Mutations at the interface of a minibinder with HisH

The starting design is an 83-residue minibinder modelled against HisH, a subunit of imidazole glycerol phosphate synthase from Gammaproteobacteria. Its fourth strand pairs with a target strand, and its two helices lie against the target on either side. All structures and outcomes here are computed, and none is measured.

Target sequence: MVPHKQRWIRCRERELFDLIKACTQPVLGICLGMQLLGRRSEESNGVDLLGIIDEDVPKMTDFGLPLPHMGWNRVYPQAGNRLFQGIEDGAYFYFVHSYAMPVNPWTIAQCNYGEPFTAAVHKDNFYGVQFHPERSGAAGAKLLKNFLEM

Starting design: MEFEEAEELLLEIAKIFKESSDDDEEEEEYSLEREGDVVTLRVGNSIFIAILDDKYLILMFVPDNDPVDSAERLVELYKKFLQ

Backbone model:
């Protein structure tokens, strides 16, 4: 037995992704957990991800702004999504990331850092947020509470 | 999802996002911890957490080195809202 080896069964990798895809309860992915919902992240060493959101997660264009995008920034939710219920348009959330999902049909909130990017996604029972609700004060706490009450 | 499946899932996800292993002989040290609904994997300075419940699933993956432990903050918020 060799502890700390990553040589466990390779075919099991696909089966484990199927476990997440088969979930019918609400799922929330946070930070890289949101990126896992996408098709492929440049951060994931060329490995295909869940593909629930049919969009890639490329490295952000820097536009003369520092990477990682780190700190508080305004988030602009689309109307009607339960995840942001009771949260003001333009509320601040904490970000730390160098890769971002482009705006796409499943985007439920945007943020701007040189250009717009997806701050949150929703498809079926799957939700994802690029920001860190656990570091985002009252707005982050409200978002997590909204998710847990679904 | 069972806790054992969540542990295996976190290890596979960590392999995907860590650049340290192209080889069958991984030497990276890790720790797995289970507390209540929460499974935590720590690999170097990265943290991978799953919160498991029959009503929802939360997956948070925090890359390298944060002076504030995001996993602890998430668990504190979750426990605050726990029924």
């Amino acid at each position: 037995m060799v502890p700390h080896k990553q040589r466990w069964i390779r075919c099991r990798e696909r089966e484990l992704f199927d476990l997440i895809k088969a979930c019918t309860q609400p799922v929330l992915g946070i930070c890289l957990g949101m990126q896992l919902l996408g098709r492929r992240s440049e951060e994931s060493n060329g490995v295909d991800l869940l593909g629930i959101i049919d969009e890639d997660v490329p490295k952000m264009t820097d536009f003369g702004l520092p990477l990682p995008h780190m700190g508080w920034n305004r988030v602009y939710p689309q109307a009607g999504n339960r995840l942001f219920q009771g949260i003001e348009d333009g509320a601040y959330f904490y970000f730390v990331h160098s890769y971002a999902m482009p705006v796409n049909p499943w985007t439920i909130a945007q943020c701007n850092y040189g250009e717009p990017f997806t701050a949150a996604v929703h498809k079926d029972n799957f939700y994802g947020v690029q920001f860190h609700p656990e570091r985002s004060g009252a707005a982050g706490a409200k978002l997590l509470k909204n998710f847990l009450e679904m | 999802m069972e806790f054992e499946e969540a542990e295996e899932l976190l290890l596979e996800i960590a392999k995907i996002f860590k650049e340290s292993s192209d080889d069958d002989e991984e030497e990276e040290e890790y720790s797995l911890e289970r507390e209540g609904d929460v499974v935590t994997l720590r690999v170097g300075n990265s943290i991978f957490i799953a919160i498991l419940d029959d009503k929802y699933l939360i997956l948070m993956f925090v890359p390298d080195n944060d002076p504030v432990d995001s996993a602890e903050r998430l668990v504190e918020l979750y426990k605050k809202f726990l029924q």

Binder residues Leu57, Leu59 and Phe61 form backbone hydrogen bonds with target Pro26, Leu28, Ile30 and Leu32. The first helix runs along target Glu13, Leu16 and Ile20 toward the loop around target Ser44, while the second covers target Glu134, Leu144 and Leu148. Each candidate is made from the incumbent, the best design so far, and compared with it. Residues belong to the binder unless assigned to the target.

The predicted consequence of E12V for complex formation is a gain. Glu12 sits close to target Glu13, placing two negative charges together. Valine still rests against that glutamate but is uncharged, so relief of repulsion is the likely explanation. This candidate becomes the incumbent.

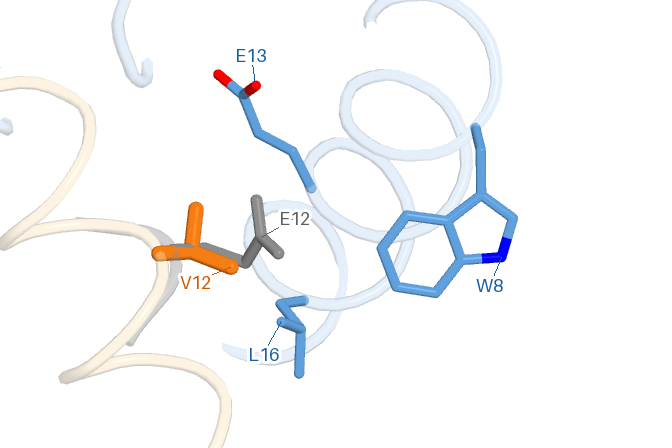
E12V beside target Trp8, Glu13 and Leu16, with the old side chain gray, the new one orange and target residues blue. In every panel, a dashed line is a polar contact in that particular model; the text follows the consensus of the predictions, so the two can differ.

With E5I/E19N/K55V/I58V, predicted affinity falls far below the incumbent's. Ile58 lies against target Phe147, which the shorter valine no longer reaches, and Phe61 loses its backbone bond to target Leu32. Position 5 keeps its contact, and positions 19 and 55 are peripheral. A loosened strand is plausible, although no single mutation can be blamed.

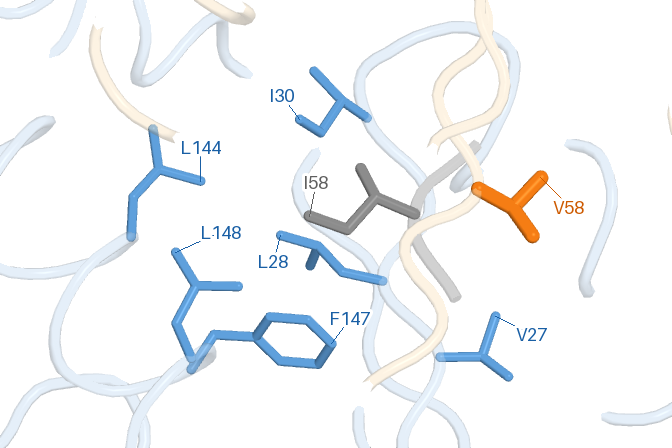
I58V among target Leu28, Ile30 and Phe147.

For Y56D, the computed binding verdict is strongly unfavorable. Tyr56 spans target Pro26, Phe147 and Leu148. Aspartate retains only the phenylalanine contact, while adding a backbone hydrogen bond to target Gln25. This hydrophobic patch appears to suit a broad ring much better than a small charged group that is costly to remove from water.

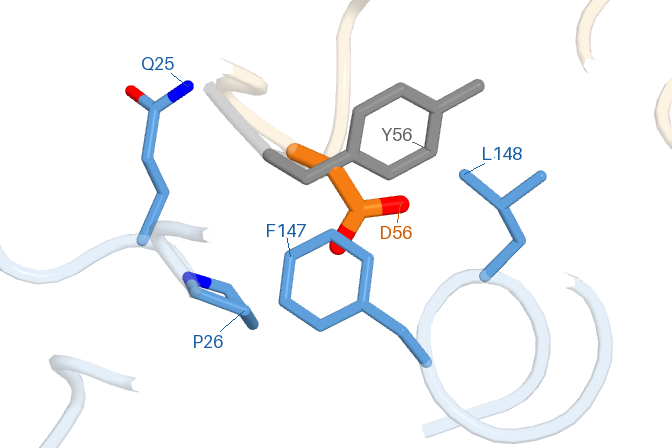
Y56D with target Gln25, Pro26, Phe147 and Leu148.

The M60Y candidate is predicted to bind about as well as the incumbent. Both side chains lie against target Ile30 and Glu134. Tyrosine adds a hydrogen bond to that glutamate without evident benefit, perhaps because it only replaces bonds to water. Met60 stays.

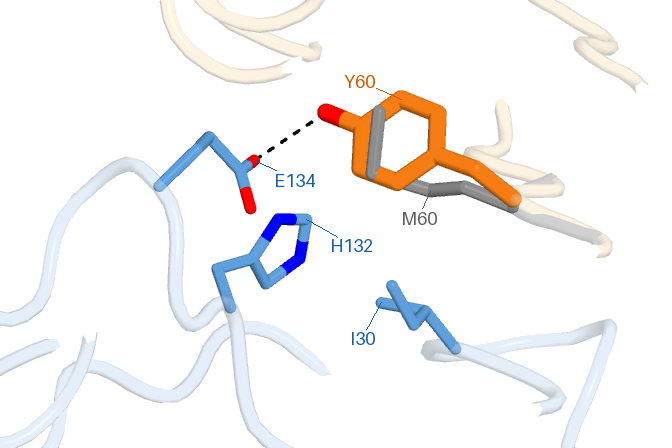
M60Y beside target Ile30, His132 and Glu134.

E5L/I16Q/F17L/L59I brings a large predicted loss in complex formation. Gln16 hydrogen-bonds to target Glu13 but leaves target Ser44, and Leu17 lacks the phenylalanine's reach to target Glu43 and Leu49. Ile59 preserves its backbone pairing, though Phe61 loses a bond to target Ile30. Thinner packing and a disturbed strand may both contribute.

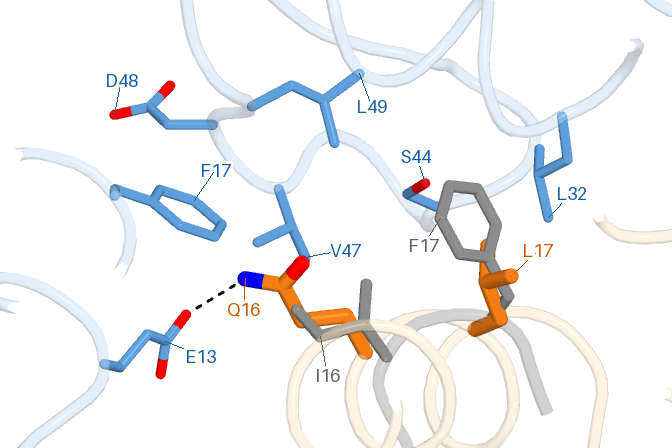
I16Q/F17L among target Glu13, Leu32, Ser44, Val47 and Leu49.

With E19M/L57F/P63N/F81K, modelled affinity decreases. Phe81 covers target Ala141, Leu144, Lys145 and Leu148, whereas lysine keeps only the last, and Asn63 draws away from target Leu32. These losses of nonpolar packing may outweigh the new contact between Met19 and target Trp8. Phe57 keeps the same partners as the leucine.

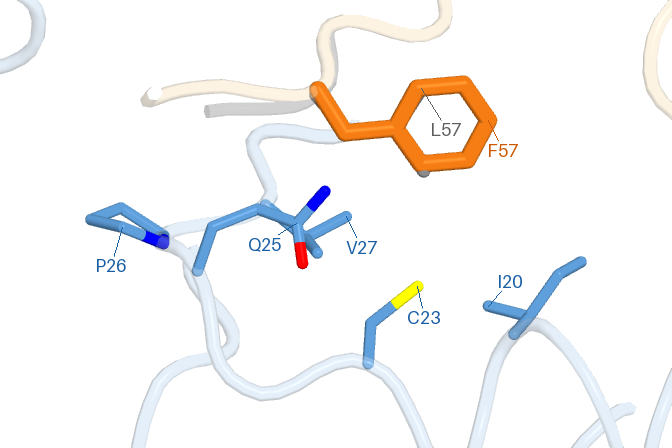
L57F near target Ile20, Pro26 and Val27.

The predicted verdict on K55N/F61L/Y78F/F81Y is unfavorable. Leu61 maintains the strand pairing but loses target Leu36, and the more polar Tyr81 gives up target Ala141 and Leu144. Contacts at positions 55 and 78 change little. Reduced hydrophobic coverage is a reasonable explanation, though the mutations are not separated.

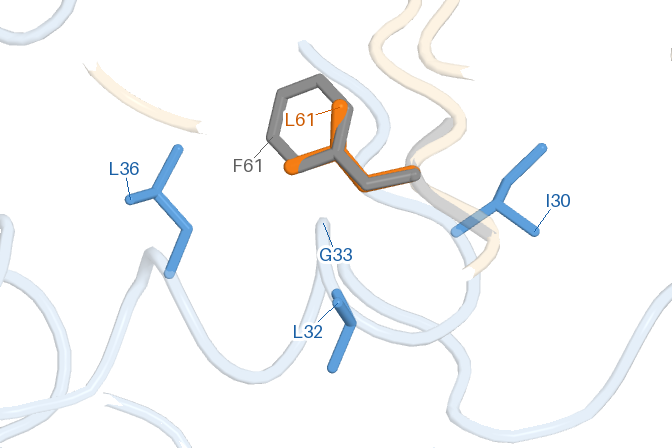
F61L with target Leu32, Gly33 and Leu36.

Overall, E7K/E19G/D37N/M60Y is expected to bind much like the incumbent. Positions 7 and 37 make no lasting contact with the target, and position 19 only grazes it. Tyr60 again forms its hydrogen bond to target Glu134 with no apparent advantage, and the set is not retained.

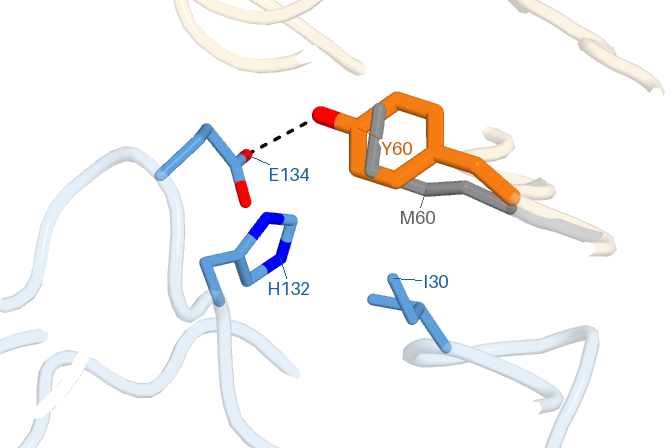
M60Y with target Ile30, His132 and Glu134.

For E5Q/E8D/D54E/F61K, the computed effect on complex formation is a large loss. The candidate cannot be placed reliably on the target, so its contacts are unknown. In the incumbent, Phe61 nestles against target Leu32, Gly33 and Leu36, and Glu8 forms a salt bridge with target Arg12. A charge in that nonpolar site is a likely problem, and shortening Glu8 could add to it.

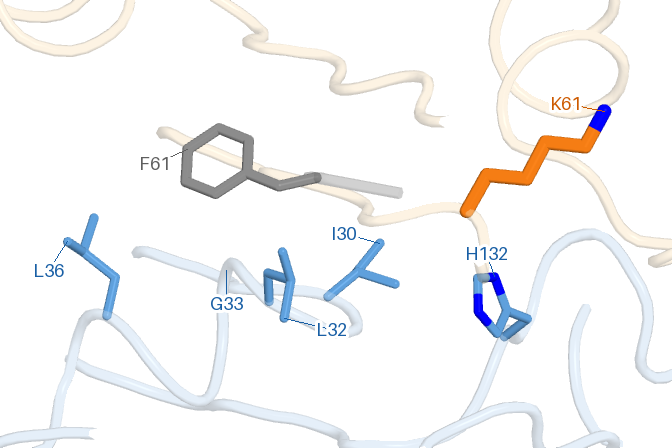
F61K, overlaid on the earlier design's pose, among target Leu32, Gly33 and Leu36.

With I16K/M60Y/P63R/L74F, predicted affinity increases. Where isoleucine offers only packing, Lys16 forms a salt bridge with target Glu13 and a hydrogen bond to the backbone of target Asp48. Arg63 exchanges proline's contact with target Leu32 for a salt bridge with target Glu43. Phe74 keeps the leucine's partners and also reaches target Leu144, while Tyr60 bonds to target Glu134. Since M60Y alone is neutral, the gain probably involves the new charge pairs, the fuller packing or both. All four mutations join E12V in the new incumbent.

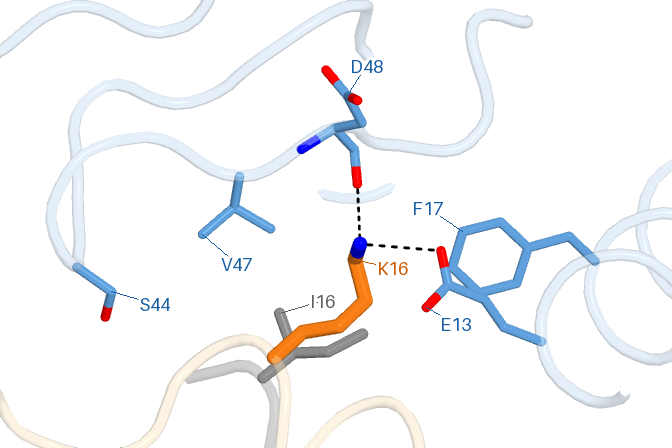
I16K among target Glu13, Phe17, Val47 and Asp48.

For E25K/I58F/Y60L/L77V, the modelled binding verdict is strongly unfavorable. Phe58 adds contacts with target Leu28 and Leu148, but Leu60 loses target Glu134, Val77 loses target Ala141, and Tyr78 separates from target Leu148. Position 25 is marginal. The new ring may crowd its neighbors while the smaller side chains leave gaps.

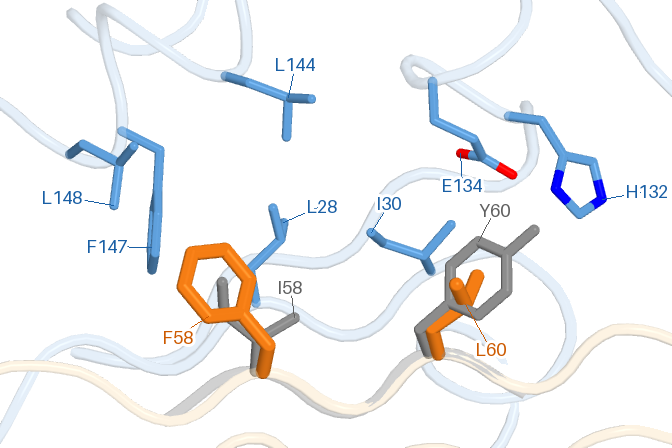
I58F/Y60L among target Leu28, Ile30, Glu134 and Phe147.

The D64H candidate is predicted to bind about as strongly as the incumbent, which stands. Asp64 touches target Val96, whereas histidine merely brushes target Glu43. The original loop contact therefore seems dispensable.

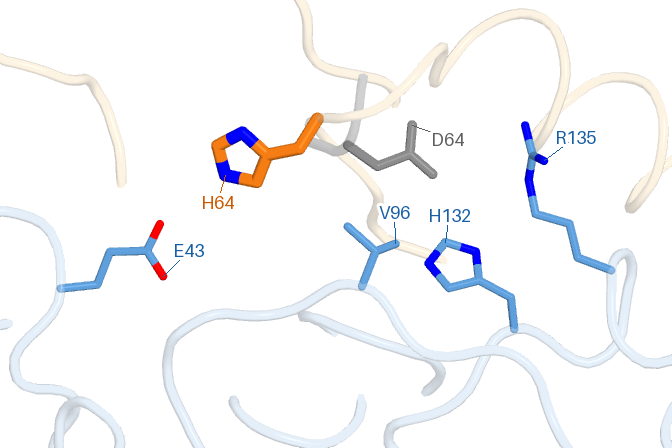
D64H near target Glu43, Val96 and Arg135.

The predicted consequence of L9T/L57F/Y60L/L77V is a large loss of binding. Leu9 fits against target Leu16, Phe17 and Ile20, a hydrophobic surface that the small, polar threonine scarcely reaches. Leu60 and Val77 again shed contacts, and Phe61 loses a backbone bond, although Phe57 keeps its own. Y60L/L77V is thus common to two large losses, which casts suspicion on the pair without isolating it.

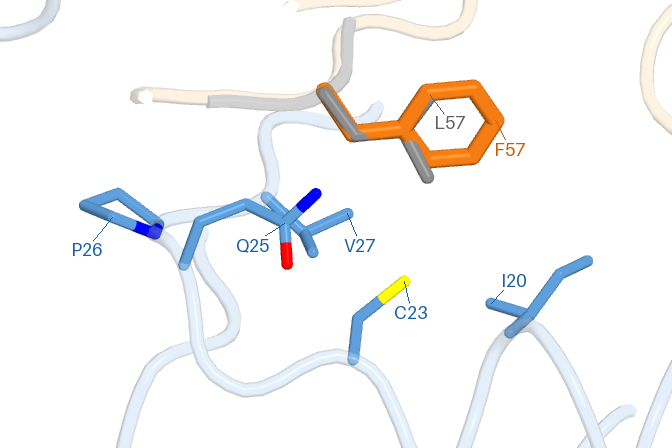
L57F beside target Cys23, Pro26 and Val27.

With S70D, computed affinity roughly matches the incumbent's. The serine's hydrogen bond to target Arg135 becomes a salt bridge, but the new carboxylate also lies near target Glu134. Attraction and repulsion may cancel, and Ser70 stays.

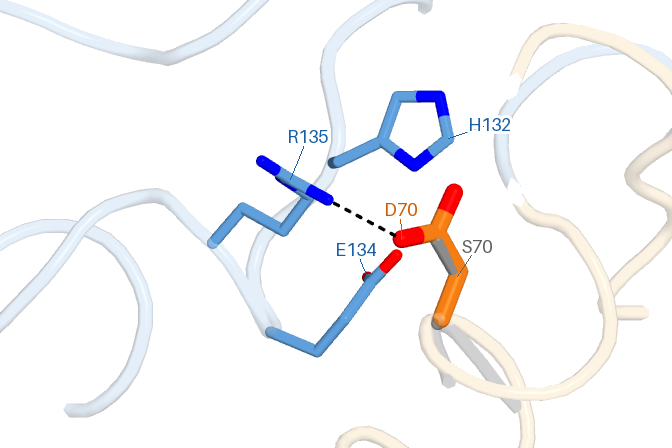
S70D beside target His132, Glu134 and Arg135.

The predicted binding verdict on F17W/D53N/D69E/F81L is neutral, and the set is not adopted. Trp17 trades target Leu32 and Val47 for target Gln35 and Leu36, and hydrogen-bonds to target Glu43. Leu81 keeps most of the phenylalanine's contacts, Glu69 loses a salt bridge with target Arg135, and position 53 remains peripheral. Other large hydrophobic residues appear tolerable at 17 and 81, though opposing effects could be hidden.

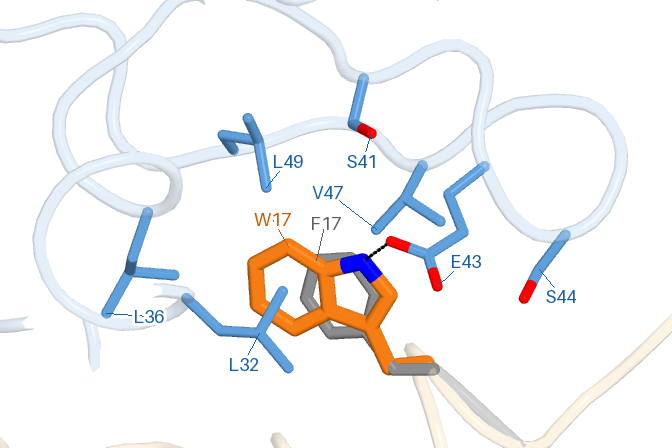
F17W among target Leu32, Leu36, Glu43 and Leu49.

The K18Y candidate is expected to bind much as the incumbent does. Lysine only skims target Ser44, and tyrosine only skims target Leu32. Neither seems engaged enough to matter, and Lys18 remains.

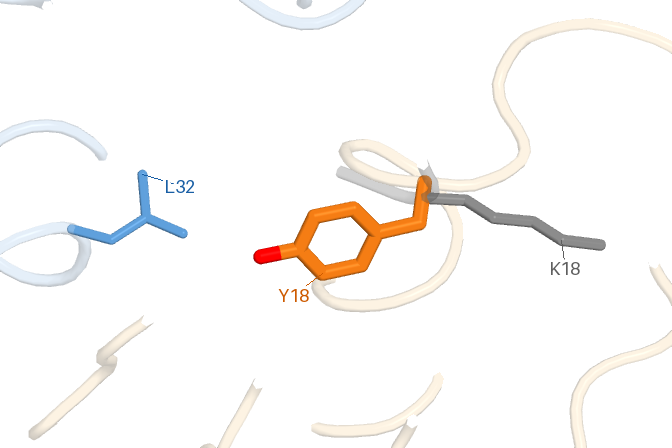
K18Y near target Leu32.

D69E makes no appreciable difference to modelled complex formation and is not kept. The longer side chain preserves the charge but loses the salt bridge with target Arg135. This suggests that the bridge contributes little, as is common where water competes for charged groups.

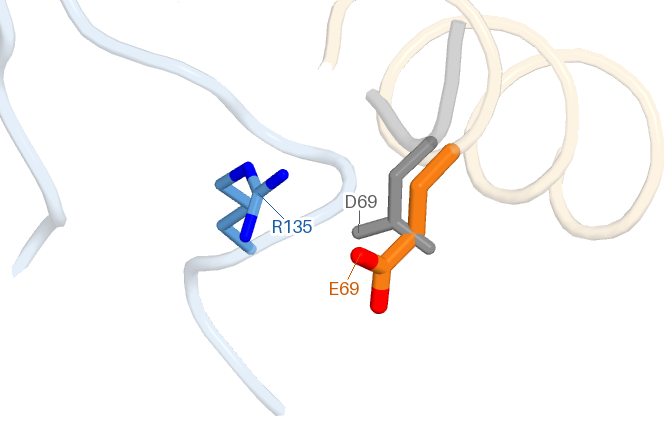
D69E near target Arg135.

With D54E/D64N/D69E/S70D, predicted affinity is about level with the incumbent's. Glu54 stays at the fringe, and Asn64 still touches target Val96. Asp70 takes over the salt bridge to target Arg135 from position 69, again close to target Glu134. Rearranging these acids appears to offer no net benefit, so the incumbent stands.

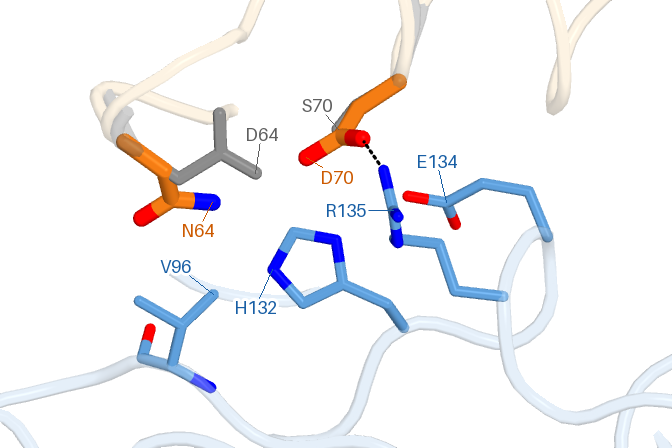
D64N/S70D with target Val96, Glu134 and Arg135.

For K15R, the computed binding verdict is neutral. Lys15 rests on target Ile9, while arginine carries the same charge and hardly meets it. That contact is probably minor, and the lysine stays.

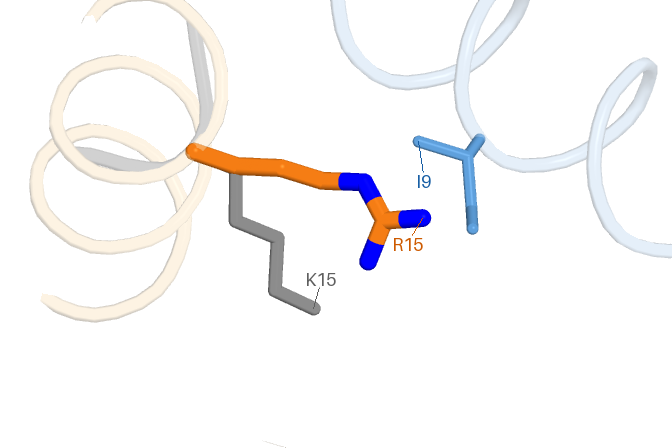
K15R beside target Ile9.

The best design overall carries E12V/I16K/M60Y/P63R/L74F. It is predicted to bind better than the starting design, and its interface is modelled with confidence.

Final design: MEFEEAEELLLVIAKKFKESSDDDEEEEEYSLEREGDVVTLRVGNSIFIAILDDKYLILYFVRDNDPVDSAERFVELYKKFLQ

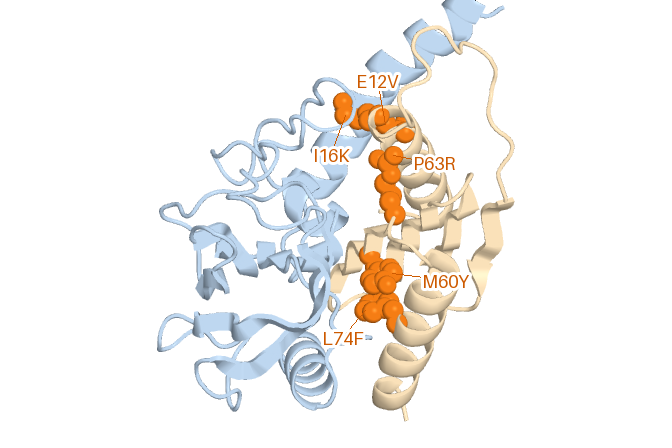
The final complex, with the target pale blue, the binder pale orange and side chains that differ from the start as orange spheres.

The predictions favor a binder that pairs its backbone with the target strand through positions 57, 59 and 61 and surrounds that pairing with well-fitted hydrophobic side chains. An aromatic residue at 56, over target Phe147 and Leu148, has direct support against aspartate. Evidence from combined mutations points to leucine at 9 and 77, isoleucine at 58, phenylalanine at 61, a large aromatic at 17, and phenylalanine or leucine at 81. Methionine and tyrosine serve about equally at 60.

Around this core, the predictions favor avoiding a like charge beside target Glu13, as valine at 12 does. Positive residues at 16 and 63, facing target Glu13 and Glu43, are favored as part of a set with Tyr60 and Phe74. The changes tried at 15, 18, 64, 69 and 70 offer little, even when they add a salt bridge. The changes to avoid are those that put charged or small polar groups on the hydrophobic patches, shorten the core side chains enough to lose their packing, or disturb the strand pairing.